User: The target is a Bacillus nucleotide excision repair endonuclease, or possibly one domain of it.

Target sequence: MSIKIEIPQMIFSFKKGELHNIPHRSGIYIIFGCNDDVLYVGKAKELRGRVKGHFAGTTSLKDVAHNFYEVSGFFCDDETERDIYETYIINILKPKLNIEKAYTYKTSRFDDVFLSEEAKQRSLEKLKRIDESMDQFGL

Starting binder: SQLDNDIERLYELIMLAKEEVESMDIDEEHKEDFRNFIKEYEDFMKSGDKTMSKFKKFFNTFKAFLDIFMDLLQ

Backbone model:
Amino acid sequence: MSIKIEIPQMIFSFKKGELHNIPHRSGIYIIFGCNDDVLYVGKAKELRGRVKGHFAGTTSLKDVAHNFYEVSGFFCDDETERDIYETYIINILKPKLNIEKAYTYKTSRFDDVFLSEEAKQRSLEKLKRIDESMDQFGL
Amino acid sequence: SQLDNDIERLYELIMLAKEEVESMDIDEEHKEDFRNFIKEYEDFMKSGDKTMSKFKKFFNTFKAFLDIFMDLLQ
Repeated sequence: MSIKIEIPQMIFSFKKGELHNIPHRSGIYIIFGCNDDVLYVGKAKELRGRVKGHFAGTTSLKDVAHNFYEVSGFFCDDETERDIYETYIINILKPKLNIEKAYTYKTSRFDDVFLSEEAKQRSLEKLKRIDESMDQFGL
Repeated sequence: SQLDNDIERLYELIMLAKEEVESMDIDEEHKEDFRNFIKEYEDFMKSGDKTMSKFKKFFNTFKAFLDIFMDLLQ
């Protein structure tokens, strides 16, 4: 018996230089190569950060990030639905890179929900000072 | 040497960022990616092949992490 799931319509599509336009939303993303090859399918609680990381070479995909050209996706706020969509779409599209990473997501302990806007501002200020200190290397 | 000093100075900044990032309310995947980067940098610090080219690559990758982390907090 085959399971058939209705996949939401893609609602964003951005090229490598346009990733700052990805909303701070949860959902599913599909990374394409320059020949419309489907390279990677993933899910994220925060789409912009995750996709920017892949393209910038900060993730486990860093050695192949130079092949990433475009990303499309849709929003999905529910964590369980994201897991279902990701698994289903990977098995339909058979993206070239997911074989090594697609099925090993682990639930990690979430931070306490009492983090405030004040805590975010303190973290932002500390990271800004670190970033400014990087300028002293003259690079 | 100056390169060795810069390698140590960057490590100090990386560890300050680690302390902050670990406490942030962000996806665990981002934290894991940064932990993996730190391990690679520590291996580089212990290696016998410390070149300016490799150092610049680590430097630029850390800058990319900082950009992503700060963007996540907005």

Advisor: Every structure and every effect on binding described here comes from computation, not from experiment.

User: What does swapping the binder's glutamate 29 to tyrosine do?

Advisor: It scores level with the starting design, which remains the running best. Neither version settles into a reliable pose, so there are no contacts to interpret.

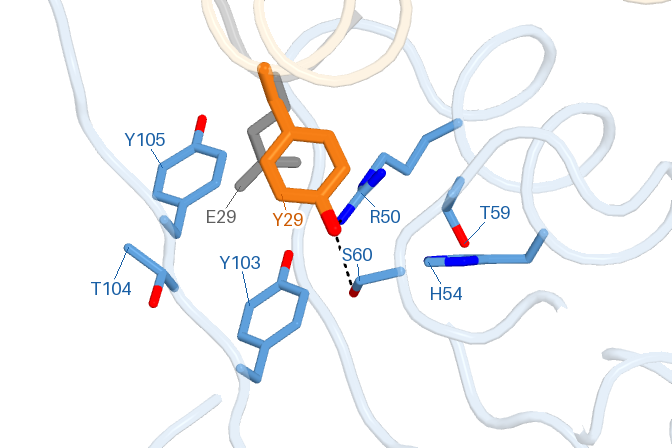
Glutamate 29 to tyrosine, with the old side chain gray, the new one orange and target residues, including Arg50 and Tyr103, blue. Each close-up shows one of several predicted models, with close polar atoms joined by dashes; the description keeps to bonds found in a majority of the models.

User: And phenylalanine 69 to tryptophan?

Advisor: This swap is predicted to improve binding, and the mutant becomes the running best. The binder now has a defined pose, with Trp69 on its third helix resting against the target's Leu127. The larger ring may help anchor it on that hydrophobic side chain.

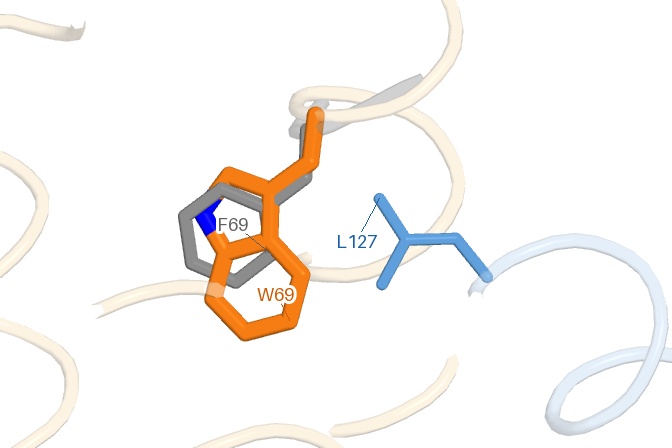
Phenylalanine 69 to tryptophan, with the target's Leu127.

User: What about leucine 13 to glutamine?

Advisor: The predicted effect is neutral, so leucine stays. On the first helix, Leu13 lies against the target's Ser133, Met134 and Phe137, whereas glutamine hydrogen-bonds to Ser133. That bond may offset the lost packing, although the binder's Asp27 and Lys63 also give up contacts.

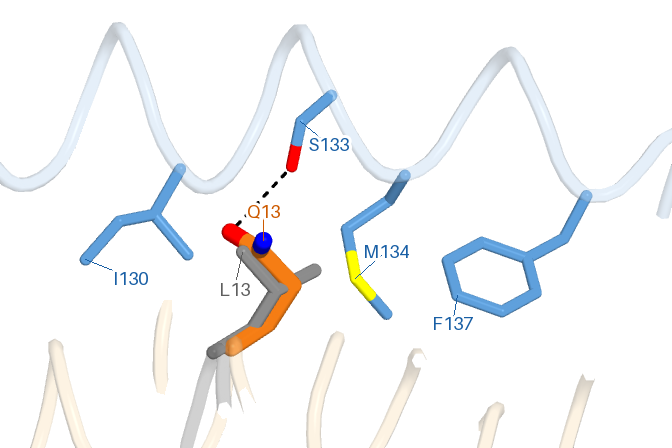
Leucine 13 to glutamine, with the target's Ile130, Ser133, Met134 and Phe137.

User: How does leucine 73 to isoleucine fare?

Advisor: It is predicted to be harmless, but is not kept. Near the end of the third helix, both isomers touch the target's Ser123 and Leu124. Only leucine reaches Lys120, a contact that seems dispensable.

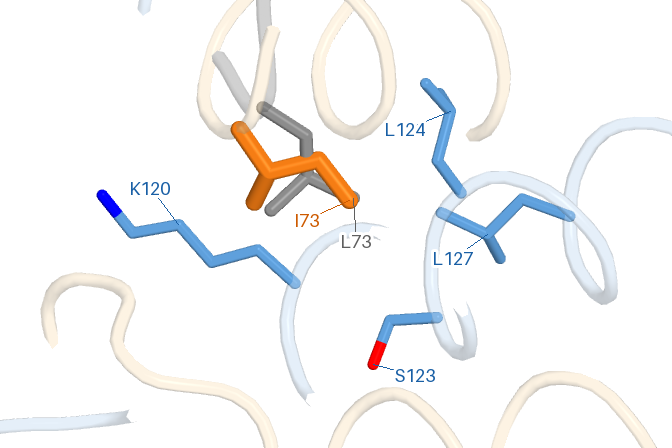
Leucine 73 to isoleucine, with the target's Lys120, Ser123, Leu124 and Leu127.

User: Alanine 64 to asparagine?

Advisor: The mutant ties with the running best. Ala64, on the third helix, only grazes the target's Ala56 and Thr58. Asparagine leans on Ala56 and hydrogen-bonds to its backbone, without evident gain, perhaps because the amide must give up bonds to water.

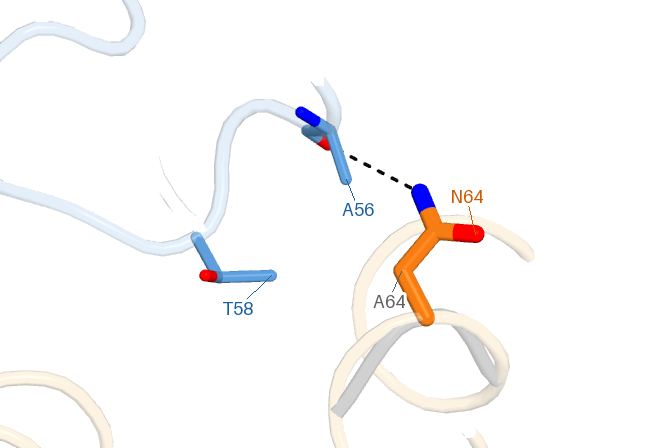
Alanine 64 to asparagine, with the target's Ala56 and Thr58.

User: What happens with aspartate 71 to phenylalanine?

Advisor: Predicted binding hardly changes, and aspartate stays. Asp71, on the third helix, forms salt bridges with the target's Arg48 and Lys52, while phenylalanine finds no lasting partner. The binder's Ile68 also loses touch with the target's Gly49 and Lys52. The contacts don't explain why these losses cost so little.

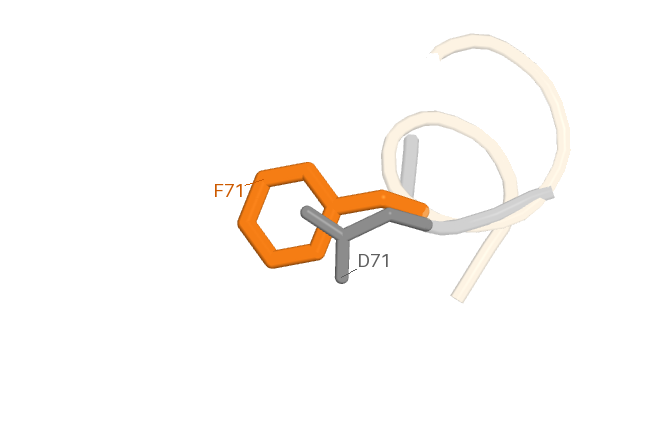
Aspartate 71 to phenylalanine, with the old binder overlaid on the new pose and no target residue near enough to draw.

User: And glutamate 29 to tyrosine, now with Trp69 in place?

Advisor: It scores about the same as the running best. Glu29, on the second helix, lies against the target's Arg50 and forms a salt bridge with it. Tyrosine keeps only the packing, so the charge pair appears optional.

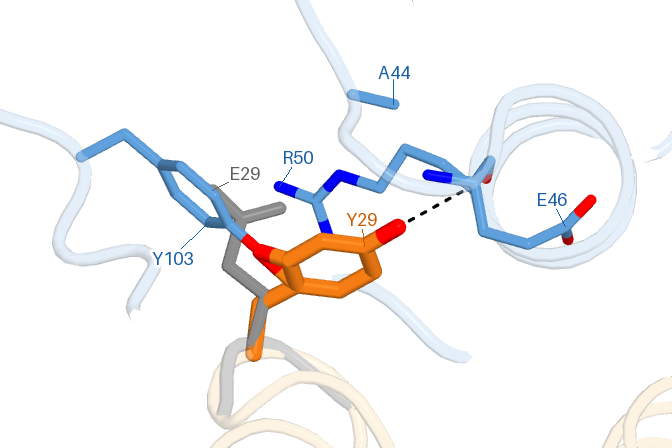
Glutamate 29 to tyrosine, with the target's Ala44, Glu46, Arg50 and Tyr103.

User: What about glutamate 29 to lysine?

Advisor: That is computed to be unfavorable, so glutamate stays. Lysine still touches the target's Arg50, but puts a positive charge near both it and Lys43. Elsewhere, the binder's Asp27 leaves the target's Lys45 and its Gln74 meets the target's Leu124. Since uncharged tyrosine is tolerated, repulsion is a likelier cause than the missing salt bridge.

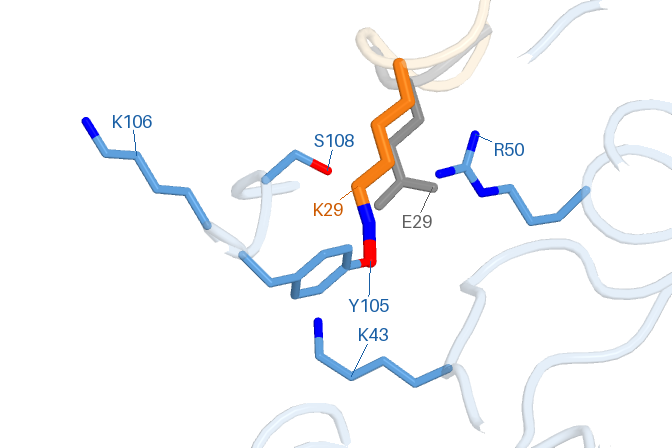
Glutamate 29 to lysine, with target residues including Lys43, Arg50 and Lys106.

User: Leucine 72 to valine?

Advisor: This is predicted to boost binding, and Val72 joins Trp69 in the running best. Both side chains meet the target's Glu46 from the third helix. The binder's Leu16 gains contact with the target's Ile130, while its Lys63 parts from Met134 and Asp135. The smaller residue may let the helices seat differently, though the contacts don't establish that.

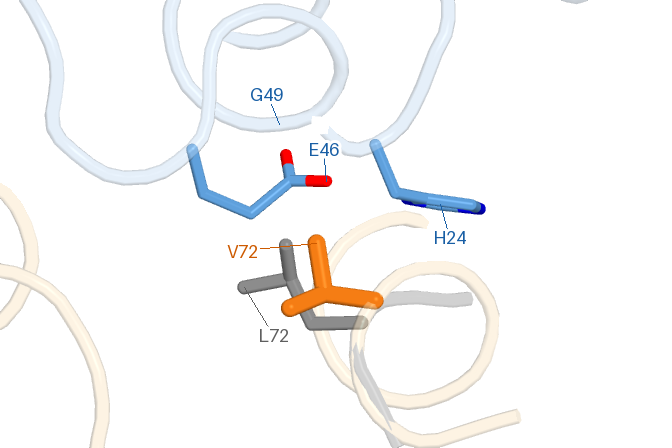
Leucine 72 to valine, with the target's His24, Glu46 and Gly49.

User: How about isoleucine 26 to valine?

Advisor: The swap is computed to be neutral and is not carried forward. Position 26 sits in the loop between the binder's first two helices, where neither side chain engages the target consistently.

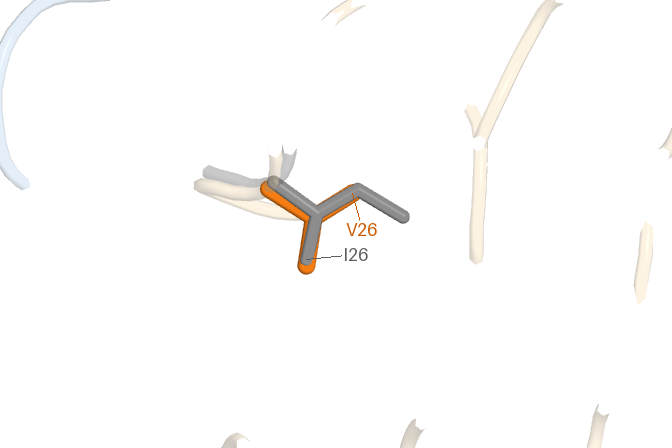
Isoleucine 26 to valine, with no target residue near enough to draw.

User: And isoleucine 26 to methionine?

Advisor: It scores on a par with the running best. The longer, more flexible chain finds no stable partner on the target either. The binder's Met24 slips off the target's Ser123 at no apparent cost.

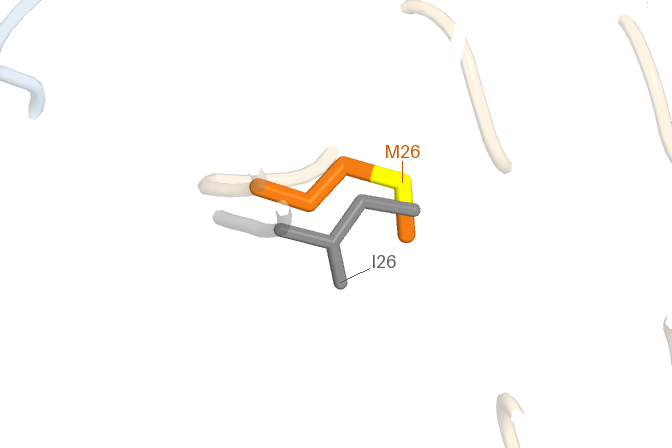
Isoleucine 26 to methionine, with no target residue within drawing range.

User: What does isoleucine 68 to phenylalanine do?

Advisor: It is predicted to impair binding, so isoleucine stays. From the third helix, Ile68 fits against the target's Gly49 and Lys52, whereas phenylalanine holds no lasting contact. The pose shifts, pulling the binder's Glu20 from the target's Lys126 and its Met24 from Ser123 and Leu127. The ring is probably too bulky for this close approach.

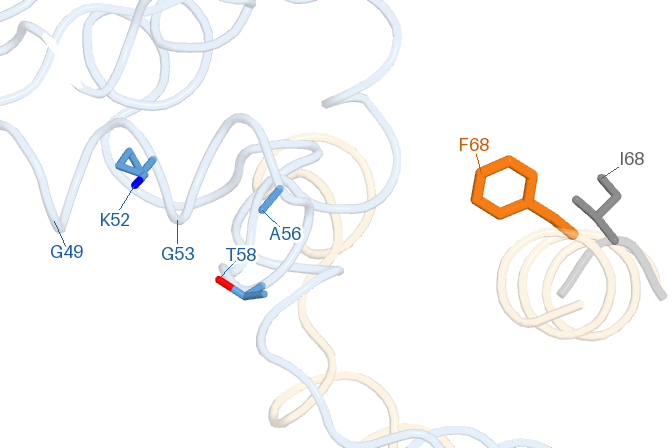
Isoleucine 68 to phenylalanine, with target residues including Gly49, Lys52 and Gly53.

User: Lysine 63 to alanine?

Advisor: The mutant scores even with the running best, which keeps lysine. Lys63, on the third helix, forms a salt bridge with the target's Asp131, while alanine merely brushes Met134. The binder's Asp67 also stops crowding the like-charged Asp131, which may compensate.

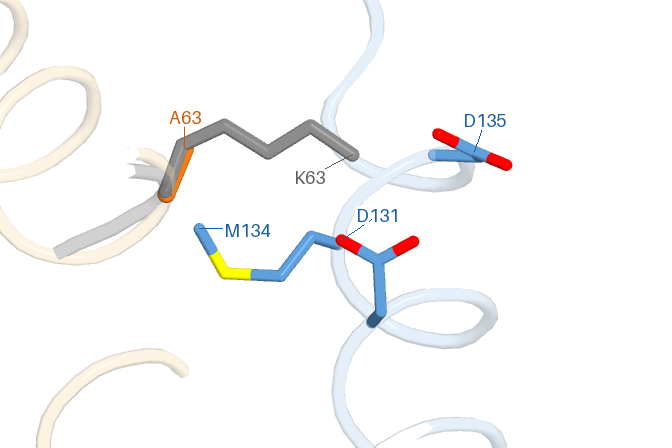
Lysine 63 to alanine, with the target's Asp131, Met134 and Asp135.

User: What about threonine 61 to valine?

Advisor: It is predicted to be harmless, with no gain to keep. These similarly shaped side chains only skim the target's Gly57 and Thr58 from the third helix, so the hydroxyl seems to matter little.

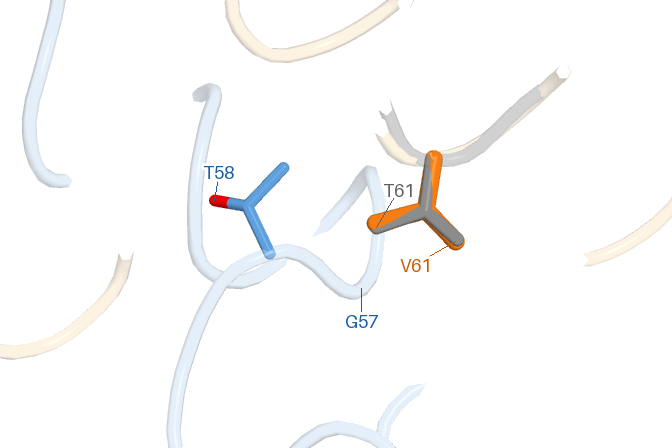
Threonine 61 to valine, with the target's Gly57 and Thr58.

User: And leucine 10 to valine?

Advisor: Predicted binding is essentially unchanged, and leucine stays. Either residue on the first helix reaches the target's Met134 and Phe137. With valine, the binder's Leu13 and Phe55 lose Phe137, while its Lys63 regains Met134 and Asp135, possibly an even trade.

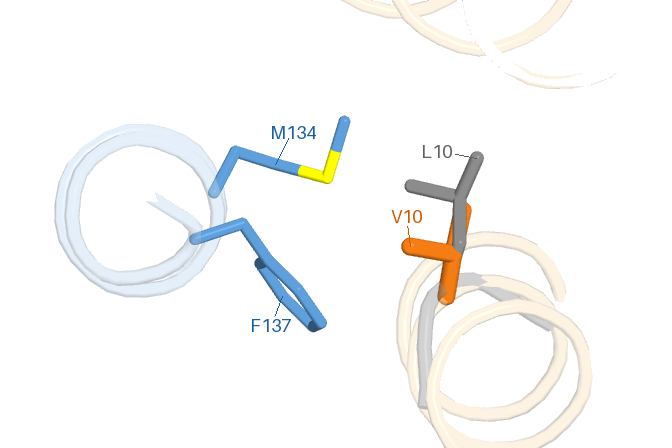
Leucine 10 to valine, with the target's Met134 and Phe137.

User: How does glutamate 28 to arginine fare?

Advisor: It scores alongside the running best without replacing it. At the start of the second helix, Glu28 has only glancing contact with the target's Lys106 and Ser108, and arginine settles against Ser108. This position may be peripheral enough to accept either charge.

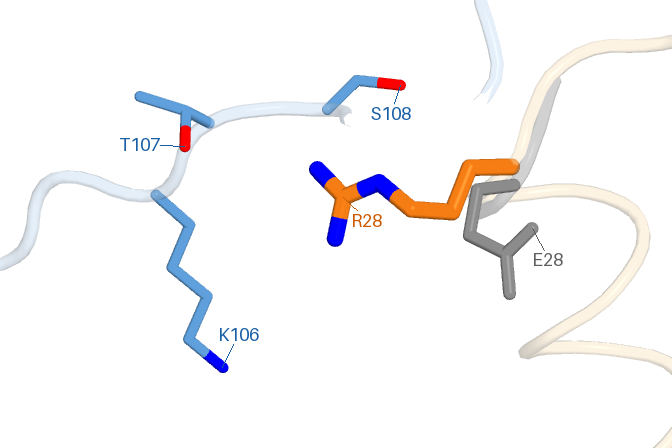
Glutamate 28 to arginine, with the target's Lys106, Thr107 and Ser108.

User: Aspartate 71 to tryptophan?

Advisor: This swap is predicted to be harmful, so Asp71 remains. Tryptophan replaces the salt bridges to the target's Arg48 and Lys52 with packing against those residues and His24. Phenylalanine loses the same bridges without penalty, albeit before Val72 is present, so their loss alone is an unlikely explanation. The larger ring may sit awkwardly on this polar patch.

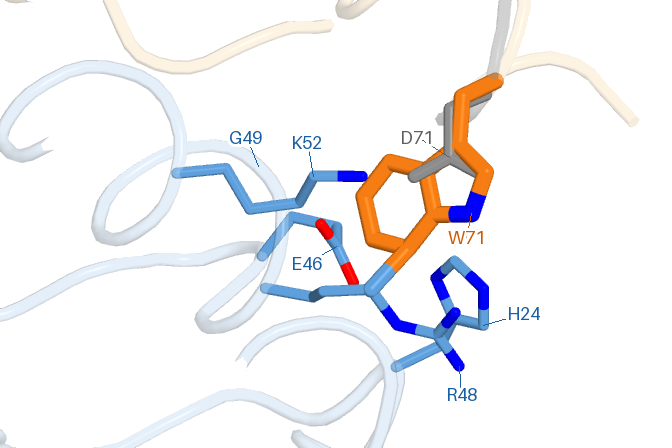
Aspartate 71 to tryptophan, with target residues including His24, Arg48 and Lys52.

User: What happens with serine 23 to lysine?

Advisor: The mutant scores far above the running best and takes its place. Ser23, at the end of the first helix, has no regular partner, and lysine lands near the target's Lys126, a like charge that cannot account for the gain. Elsewhere, the binder's Glu20 picks up the target's Leu127 and its Asp27 picks up Ala44, while its Leu13 loses Met134 and its Glu20 and Met24 lose packing with Ser123. The benefit may be indirect, through this reseating or because lysine favors a helix more than serine does.

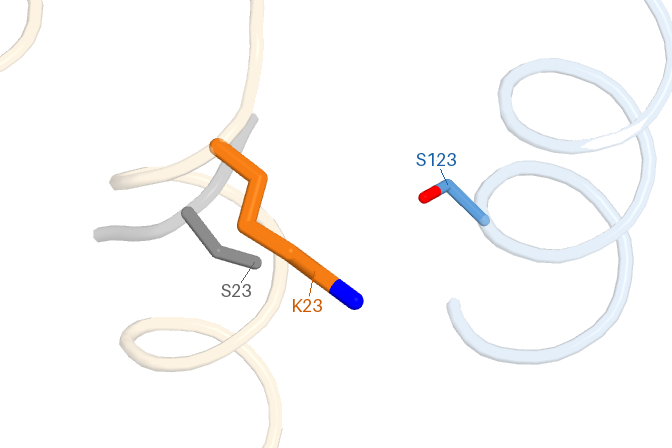
Serine 23 to lysine, with the target's Ser123.

User: And glutamate 40 to aspartate?

Advisor: The computed effect is negligible, and glutamate stays. Glu40, on the second helix, forms a salt bridge with the target's Lys62, which the shorter aspartate scarcely reaches. That bridge seems to contribute little.

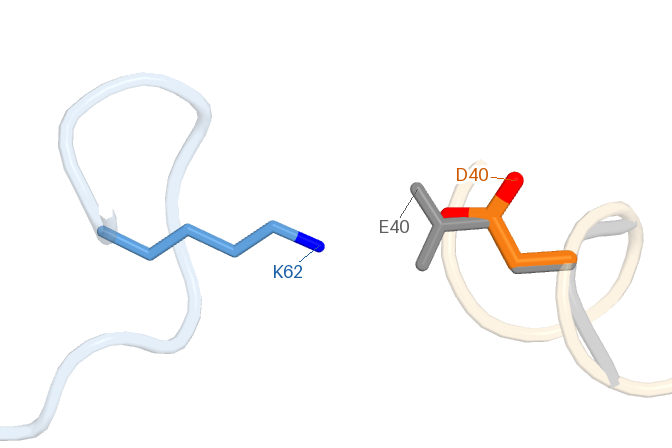
Glutamate 40 to aspartate, with the target's Lys62.

User: Which design is best overall?

Advisor: The one combining phenylalanine 69 to tryptophan, leucine 72 to valine and serine 23 to lysine. It scores far above the start and has a confidently predicted interface.

Final binder: SQLDNDIERLYELIMLAKEEVEKMDIDEEHKEDFRNFIKEYEDFMKSGDKTMSKFKKFFNTFKAFLDIWMDVLQ

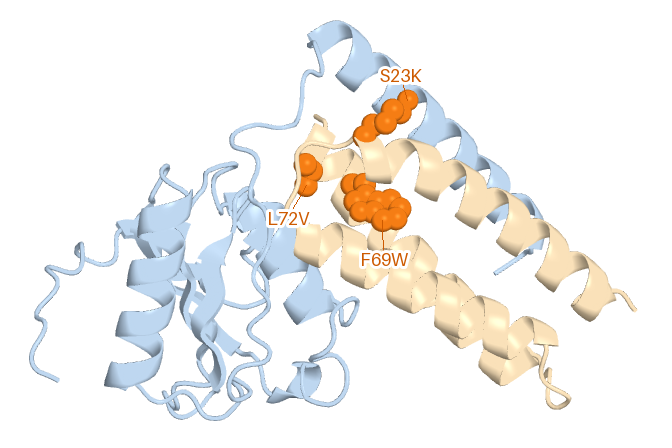
The final complex, with the target pale blue, the binder pale orange and the side chains that differ from the start as orange spheres.

User: What does this target want from a binder?

Advisor: The predictions favor hydrophobic cover along the target's helical stretch from Leu124 to Phe137. The binder's Trp69 meets Leu127, with Met70 and Leu73 extending the cover to Leu124. Its Leu10, Leu13, Leu16, Phe55, Phe59, Phe62 and Leu66 share the surface formed by the target's Ile130, Met134 and Phe137, though most of these positions are untested.

Facing the target's Glu46, Gly49 and Lys52, modest aliphatic side chains are favored: valine at binder position 72 and isoleucine at 68. Lysine is strongly preferred to serine at 23, for reasons that remain uncertain.

Acidic binder residues complement the target's positive charges, pairing Glu20 with Lys126, Asp25 with Lys45, Glu29 with Lys43, Asp33 with Arg50, Glu40 with Lys62, and Asp71 with Arg48 and Lys52. The salt bridges tested appear individually expendable. What the predictions advise avoiding is a positive charge at binder position 29, a bulky ring at 68 and tryptophan at 71.